The target is a bacterial winged helix DNA-binding domain-containing protein.

Target sequence: MARELEQTARELQRLDQLLQHRARLGICVLLAGVDRMSFSRLKELLRLTDGNLGAQLRKLEDAGYLSVHKAFIERRPVSWYALTEQGTHALGVHLAGMEMLVKSVERGARGGDG

Starting nanobody (VHH), numbered sequentially along the chain: QVQLQESGGGLVQAGGSLRLSCAASGQTSDIINMGWFRQAPGKEREFVALINMKTGGAYYADSVQGRFTISRDNAETTVYLQMNSLKPEDTAVYYCAARERGTFNPRGLYQYWGQGTQVTVSS

Folding the sequences together gives this model.
């Protein structure tokens, strides 16, 4: 019991502070399934304002989790976003940490009355 | 579907080098990343290195940074792990993994895994 609680505490420390924000996690999960995604598509899927989405993307880019390629389509600017290898790894670690927390709750539920 | 086959494992003395290979076959055009993980007896599988198959961008675990190099063969959907300055702590089964476009797996980002190749570093 005490040793498992200490393990759970260590798994909480594996959670990435940047990825605990709902919008930032959502951005990375969506990008994980594709080569790249446009600003407009991310906005549509996440239902965020331009300002909020832009701010979250900048935070992820500054941390090295994603890259941006700016282009033009029919004279309109389009920004394309992709996970970097660092971002891909960070997302993987974060998701593994969440899985371990779910498992900890399942173990506690079986033995919590003792 | 994609199949991954590792090769190049073996026994080596501390300080030595090995080069692992992972060949991907099947429908490989949708692979975004390939990488290496390892698992020592009694331990959880841990990340080693990751490469982007289009750009060549790479990322390494801290424990192997500067000693290991991941690379790719653009023509063959094959990745390599050059392992230099090997330590007994590097002893593990090394697994190749691939992340594919358009597929999510609740257990992780990698849809395909090789069967593993043993690396043993003796002191």
């Amino acid at each position: 019991m005490a040793r498992e609680l200490e393990q759970t505490a260590r798994e909480l420390q594996r959670l990435d502070q940047l990825l605990q924000h709902r919008a930032r996690l959502g951005i990375c999960v969506l990008l994980a399934g594709v080569d790249r995604m446009s600003f407009s598509r991310l906005k549509e899927l996440l239902r965020l304002t331009d300002g909020n989405l832009g701010a979250q993307l900048r935070k992820l880019e500054d941390a090295g989790y994603l890259s941006v390629h700016k282009a033009f389509i029919e004279r309109r600017p389009v920004s394309w976003y992709a996970l970097t290898e660092q971002g891909t790894h960070a997302l993987g670690v974060h998701l593994a940490g969440m899985e371990m927390l779910v498992k900890s709750v399942e173990r506690g539920a079986r033995g919590g009355d003792g | 579907q994609v199949q991954l086959q590792e090769s190049g494992g073996g026994l080596v003395q501390a300080g030595g080098s090995l080069r692992l290979s992972c060949a991907a076959s099947g429908q490989t055009s949708d692979i975004i990343n390939m990488g290496w993980f390892r698992q020592a007896p009694g331990k959880e599988r841990e990340f080693v290195a990751l490469i982007n198959m289009k750009t060549g961008g790479a990322y390494y675990a801290d424990s192997v940074q500067g000693r290991f190099t991941i690379s790719r063969d653009n023509a063959e959907t094959t990745v390599y792990l050059q392992m230099n300055s090997l330590k007994p702590e590097d002893t593990a089964v090394y697994y190749c993994a691939a992340r594919e476009r358009g597929t999510f797996n609740p257990r992780g980002l990698y849809q395909y895994w090789g069967q593993g190749t043993q690396v043993t570093v003796s002191s």

Every structure and binding outcome described here is a computational prediction, not a measurement.

The binder's Arg99, in CDR3, hydrogen-bonds to the backbone of target Ala32 and rests against target Thr88. What is the likely effect of R99W?

Result: Likely a large loss in binding, with no reliable placement on the target. A rigid indole probably cannot reproduce the reach and hydrogen bonding of arginine. The starting design remains the baseline.

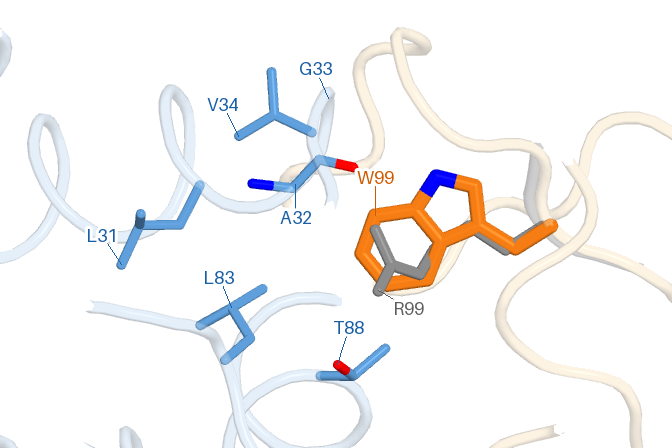
R99W overlaid on the baseline pose near target Ala32 and Thr88, with the old side chain gray, the new one orange and target residues blue. Throughout, dashed lines are the polar contacts of just the one model drawn; a bond that most other predictions lack is treated as absent in the text.

The binder's Tyr110, also in CDR3, only grazes target Thr88. How is Y110P expected to compare with the baseline?

Result: Likely severely impaired, and no dependable pose emerges. So faint a contact hardly explains this. Proline may distort the loop, or the tyrosine ring may be needed to support it.

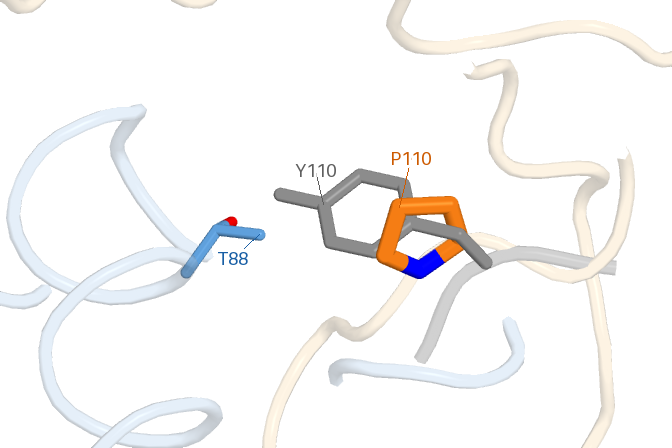
Y110P overlaid on the baseline pose beside target Thr88.

In CDR2, the binder's Leu50 sits against Glu85 and Thr88 on a target helix. Does L50F improve, impair or maintain predicted binding?

Result: It likely impairs binding greatly, leaving the binding mode uncertain. Phenylalanine is still hydrophobic, but its broad ring may not fit the space that leucine fills.

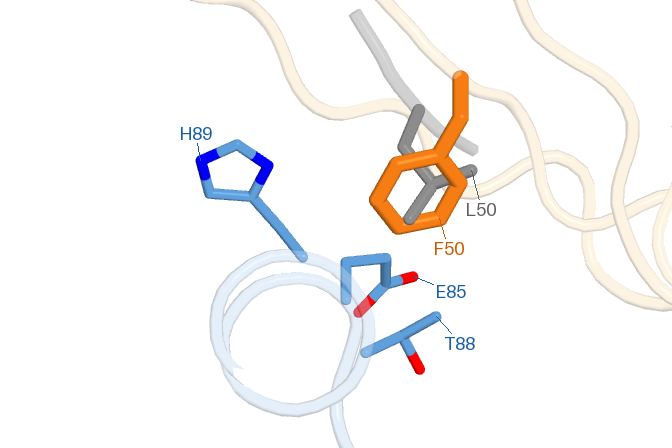
L50F with target Glu85, Thr88 and His89.

The binder's Leu109, in CDR3, lies against Thr88, Leu91 and Gly92 of the same target helix. Is binding predicted to be lost with L109P?

Result: Yes, predicted binding declines sharply, and the candidate has no convincing pose. Proline offers less nonpolar reach and constrains the backbone, either of which could loosen the loop's hold.

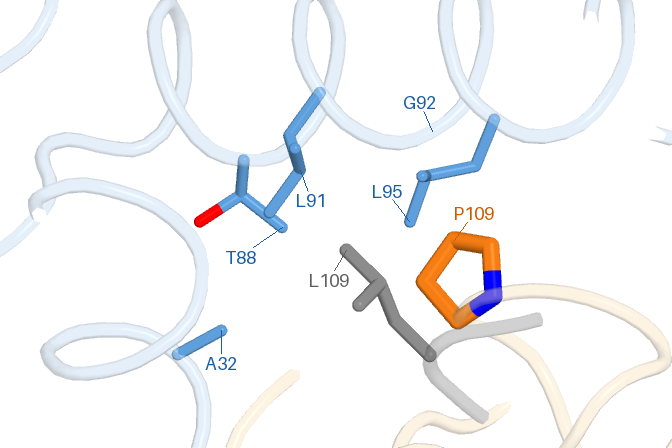
L109P with target Thr88, Leu91, Gly92 and Leu95.

L109F puts an aromatic ring at that same binder position, facing target Thr88, Leu91 and Gly92. Is it worth synthesizing, judging by predicted binding?

Result: Yes, likely worth it, as predicted binding improves. Phe109 keeps leucine's contacts and extends to target Leu95, while binder Lys54 gains a salt bridge with target Asp35. Glycine's lack of a side chain at target position 92 plausibly leaves room for the ring to cover more nonpolar surface. L109F joins the baseline.

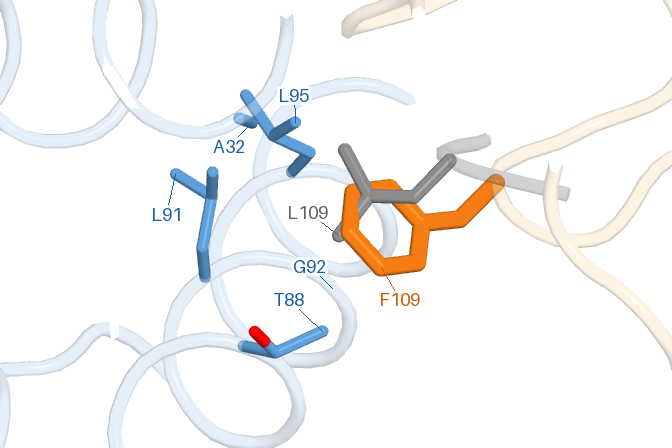
L109F with target Thr88, Leu91, Gly92 and Leu95.

The binder's Gly57, in CDR2, makes only glancing contact with target Glu85. What is G57S likely to do?

Result: Likely a gain in binding. Ser57 hydrogen-bonds to target Glu85, joining binder Asn33 and Asn52 around that residue. A small hydroxyl suits a carboxylate and probably adds the bond without crowding. The baseline now carries G57S/L109F.

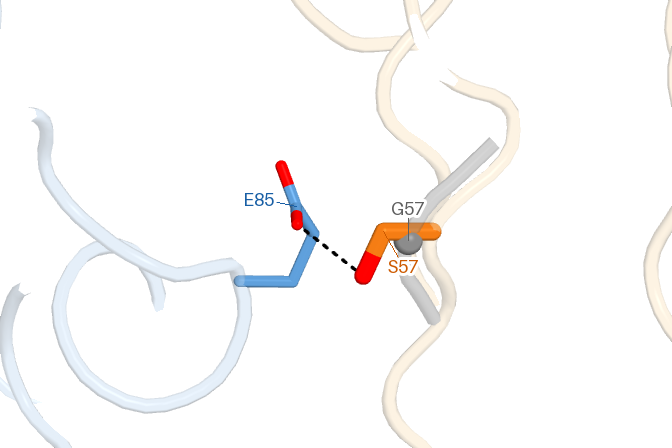
G57S beside target Glu85.

The binder's Tyr59, in CDR2, spreads across target Glu85, Gln86 and His89. Where is Y59S expected to stand relative to the baseline?

Result: Likely far below it. Ser59 still touches target Glu85 but no longer reaches Gln86 or His89. A hydroxyl remains, so the missing ring and its broad coverage of the helix are the probable cause.

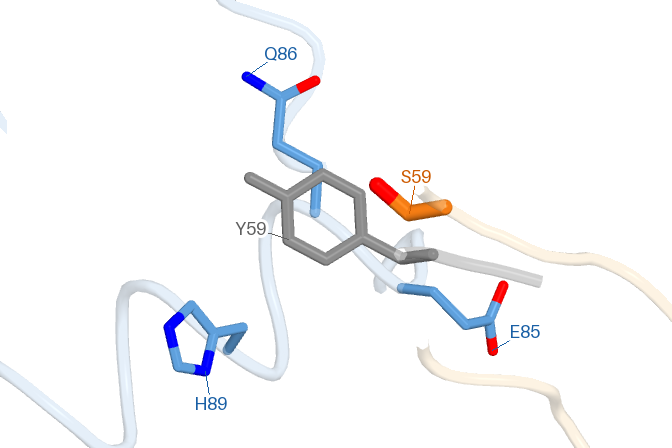
Y59S with target Glu85, Gln86 and His89.

L50D places an acidic side chain where the binder's Leu50 meets target Glu85 and Thr88. Is it expected to improve, impair or maintain binding?

Result: It likely impairs binding severely, and the complex cannot be modelled with confidence. Aspartate gives up nonpolar packing and brings a negative charge near target Glu85, which probably adds repulsion.

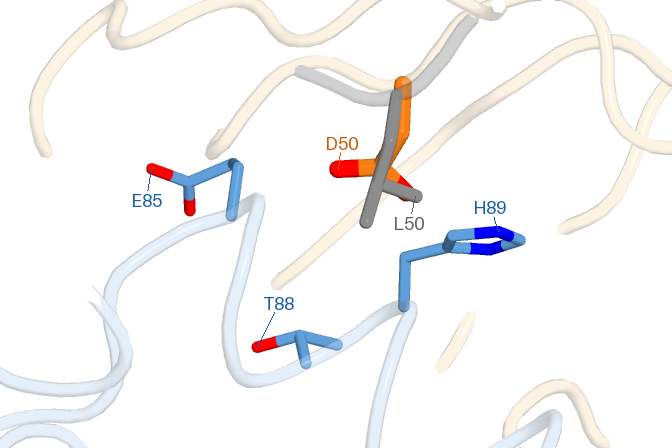
L50D overlaid on the baseline pose near target Glu85, Thr88 and His89.

The binder's Phe109 covers target Thr88, Leu91, Gly92 and Leu95, and F109Y adds a hydroxyl to its ring. Is this expected to cost binding?

Result: Yes, predicted binding falls steeply, with no trustworthy pose. The hydroxyl may clash, or be buried near the target's leucines without a hydrogen-bond partner. Being aromatic is apparently not enough here.

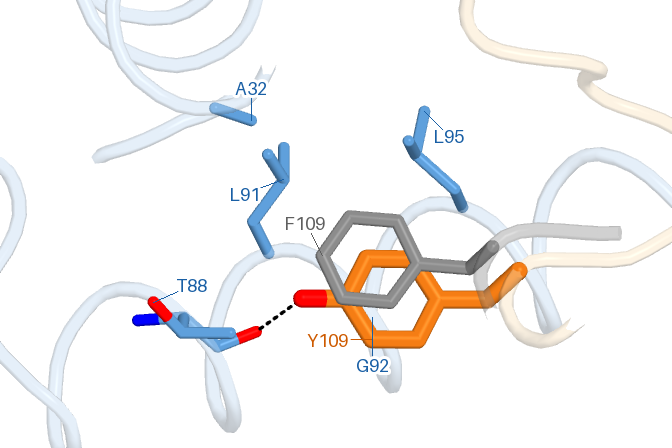
F109Y with target Thr88, Leu91, Gly92 and Leu95.

Y59G removes the binder side chain that lies over target Glu85, Gln86 and His89. Is this candidate worth making for a gain in predicted affinity?

Result: No, it is predicted to bind much worse. Gly59 merely brushes target Glu85, and binder Asn33 loses its hydrogen bond to that residue. Binder Arg101 picks up contact with target Gly33, evidently too little to compensate. As with serine, losing the ring seems to be the main cost.

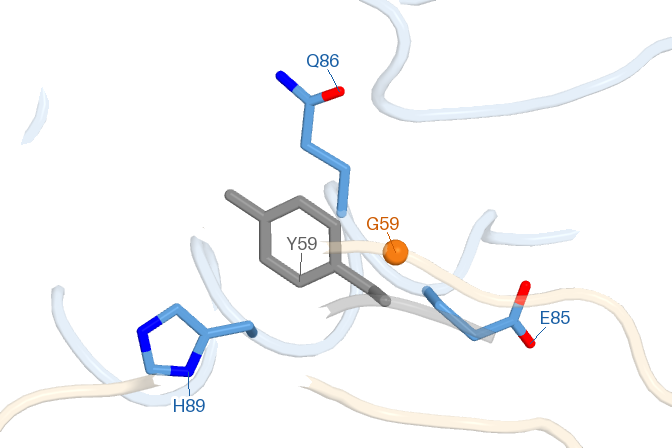
Y59G with target Glu85, Gln86 and His89.

L50S swaps the binder's leucine, which contacts target Glu85 and Thr88, for a small polar residue. What effect is likely?

Result: Likely a large loss in binding. Ser50 touches and hydrogen-bonds to target Glu85, but both it and binder Arg99 lose contact with target Thr88. Binder Asn52 now bonds to target Glu85 through backbone in place of its earlier hydrogen bond. Together with phenylalanine and aspartate, this suggests that position 50 needs leucine's shape and nonpolar character more than a new hydrogen bond.

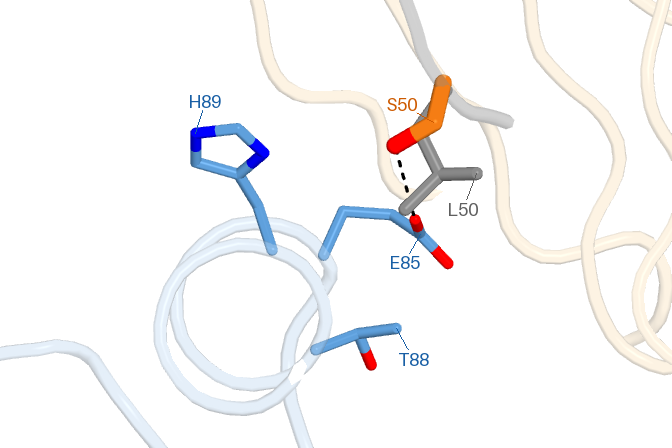
L50S with target Glu85, Thr88 and His89.

R99N puts a shorter, neutral hydrogen-bond donor where the binder's Arg99 meets the target's Ala32 backbone and Thr88. How should it compare with the baseline?

Result: Likely much impaired, with no well-defined pose. Asparagine is probably too short to span both parts of the target, and it lacks arginine's charge.

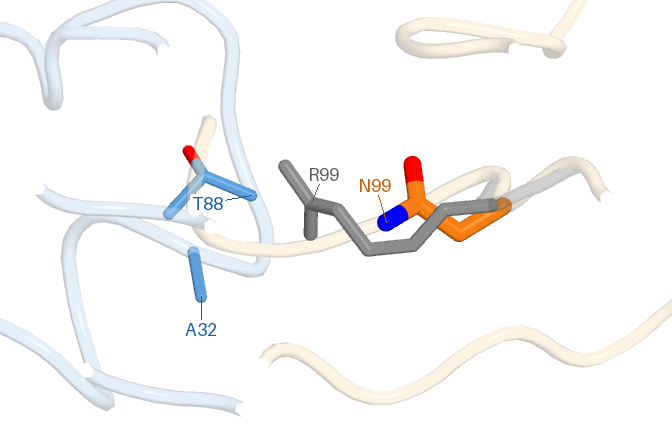
R99N overlaid on the baseline pose near target Ala32 and Thr88.

F109P replaces the binder's ring over target Thr88, Leu91, Gly92 and Leu95 with proline, this time with Ser57 present. Is predicted binding improved, impaired or maintained?

Result: Likely impaired, by a wide margin. Pro109 still touches target Thr88 and Gly92 but misses both Leu91 and Leu95. Binder Arg107 gains packing and a salt bridge with target Glu99, yet these apparently cannot replace the hydrophobic contact.

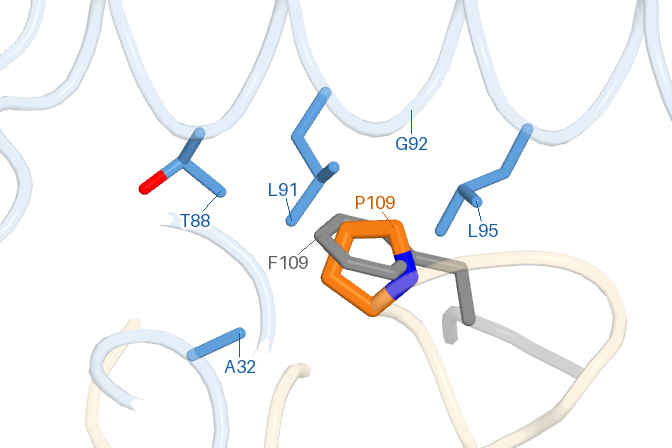
F109P with target Thr88, Leu91, Gly92 and Leu95.

R99G strips away the binder side chain at the target's Ala32 backbone and Thr88. Is binding expected to be lost?

Result: Yes, predicted binding drops heavily, and no pose is credible. Glycine has no side chain to bond or pack with, and may make CDR3 floppier. With tryptophan and asparagine also faring badly, arginine's combination of length and a charged, hydrogen-bonding tip seems to be what matters.

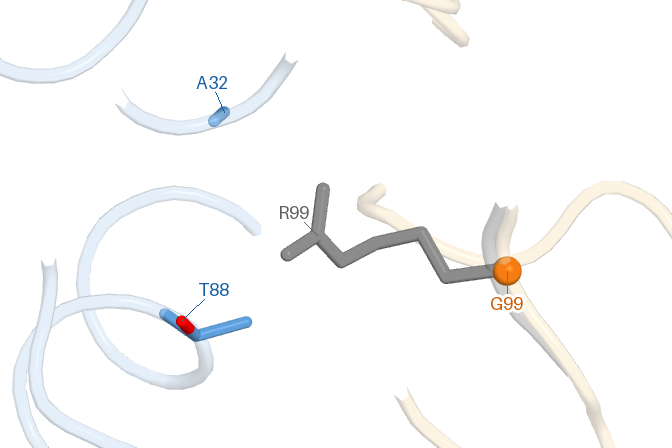
R99G overlaid on the baseline pose near target Ala32 and Thr88.

The binder's Thr103, in CDR3, has no persistent contact with the target. Is T103R worth synthesizing if the goal is higher predicted affinity?

Result: Yes, likely worth it, since it is predicted to bind better. Arg103 makes no lasting contact either, so the contacts do not explain the gain. An effect on loop shape or long-range electrostatics is possible. The baseline becomes G57S/T103R/L109F.

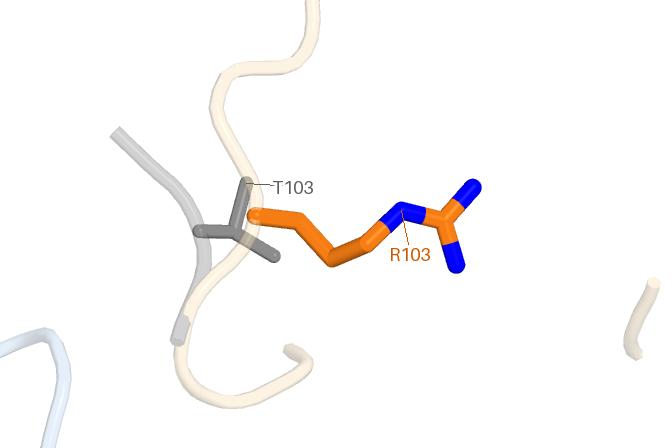
T103R, with no target residue close enough to be drawn.

The binder's Asn33, in CDR1, hydrogen-bonds to target Glu85. What is the likely effect of N33Q, which lengthens the side chain by one carbon?

Result: Likely a loss in binding, though milder than the earlier ones. Gln33 keeps the bond to target Glu85 and also bonds to and presses against target Thr88, while binder Phe104 gains contact with target Leu95. These added contacts do not explain the decline, though the longer side chain may be strained or cost more to immobilize. Asn33 stays.

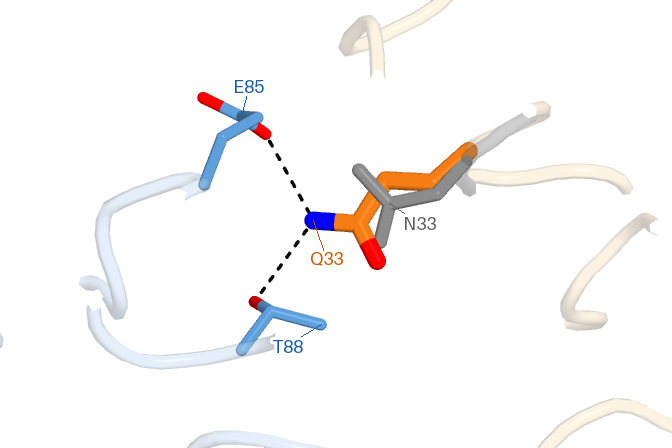
N33Q with target Glu85 and Thr88.

The best design overall is G57S/T103R/L109F, with a confidently modelled interface and far better predicted binding than the start.

Final sequence: QVQLQESGGGLVQAGGSLRLSCAASGQTSDIINMGWFRQAPGKEREFVALINMKTGSAYYADSVQGRFTISRDNAETTVYLQMNSLKPEDTAVYYCAARERGRFNPRGFYQYWGQGTQVTVSS

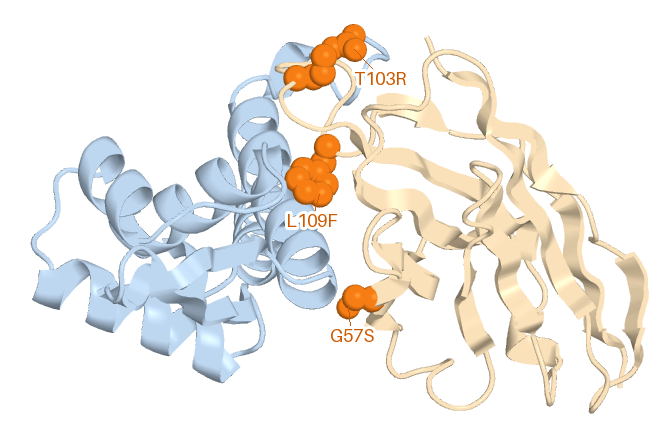
The whole final complex, with the target pale blue, the binder pale orange and the side chains that differ from the start as orange spheres.

The predictions favor a binder that covers the target helix from Glu85 to Leu95 with closely fitting side chains. Target Glu85 is best met by compact, neutral hydrogen-bond donors, here binder Asn33, Asn52 and Ser57. Beside them, binder Leu50 supplies nonpolar packing against target Glu85 and Thr88, and binder Tyr59 lays a broad ring over target Glu85, Gln86 and His89. The patch formed by target Thr88, Leu91, Gly92 and Leu95 prefers a large, wholly nonpolar side chain, with phenylalanine the best of those tried at binder position 109.

At the neighboring stretch of the target, the predictions favor keeping binder Arg99, which links the Ala32 backbone to Thr88. Arginine is also preferred at binder position 103, for reasons that remain unclear. Other modelled contacts were never tested by mutation: binder Lys54 and Arg101 form salt bridges with target Asp35, binder Gly102 shares a backbone hydrogen bond with target Gly33, and in the binder's framework Phe47 rests on target His89 while Glu44 pairs with target Arg14.

In the binder, the predictions argue against proline at 109 or 110, tyrosine at 109, small residues at 59, a longer amide at 33, and bulky, acidic or small polar replacements for Leu50. They also discourage trading away Arg99. A new hydrogen bond or salt bridge is not expected to pay off when it comes at the cost of packing against the target helix.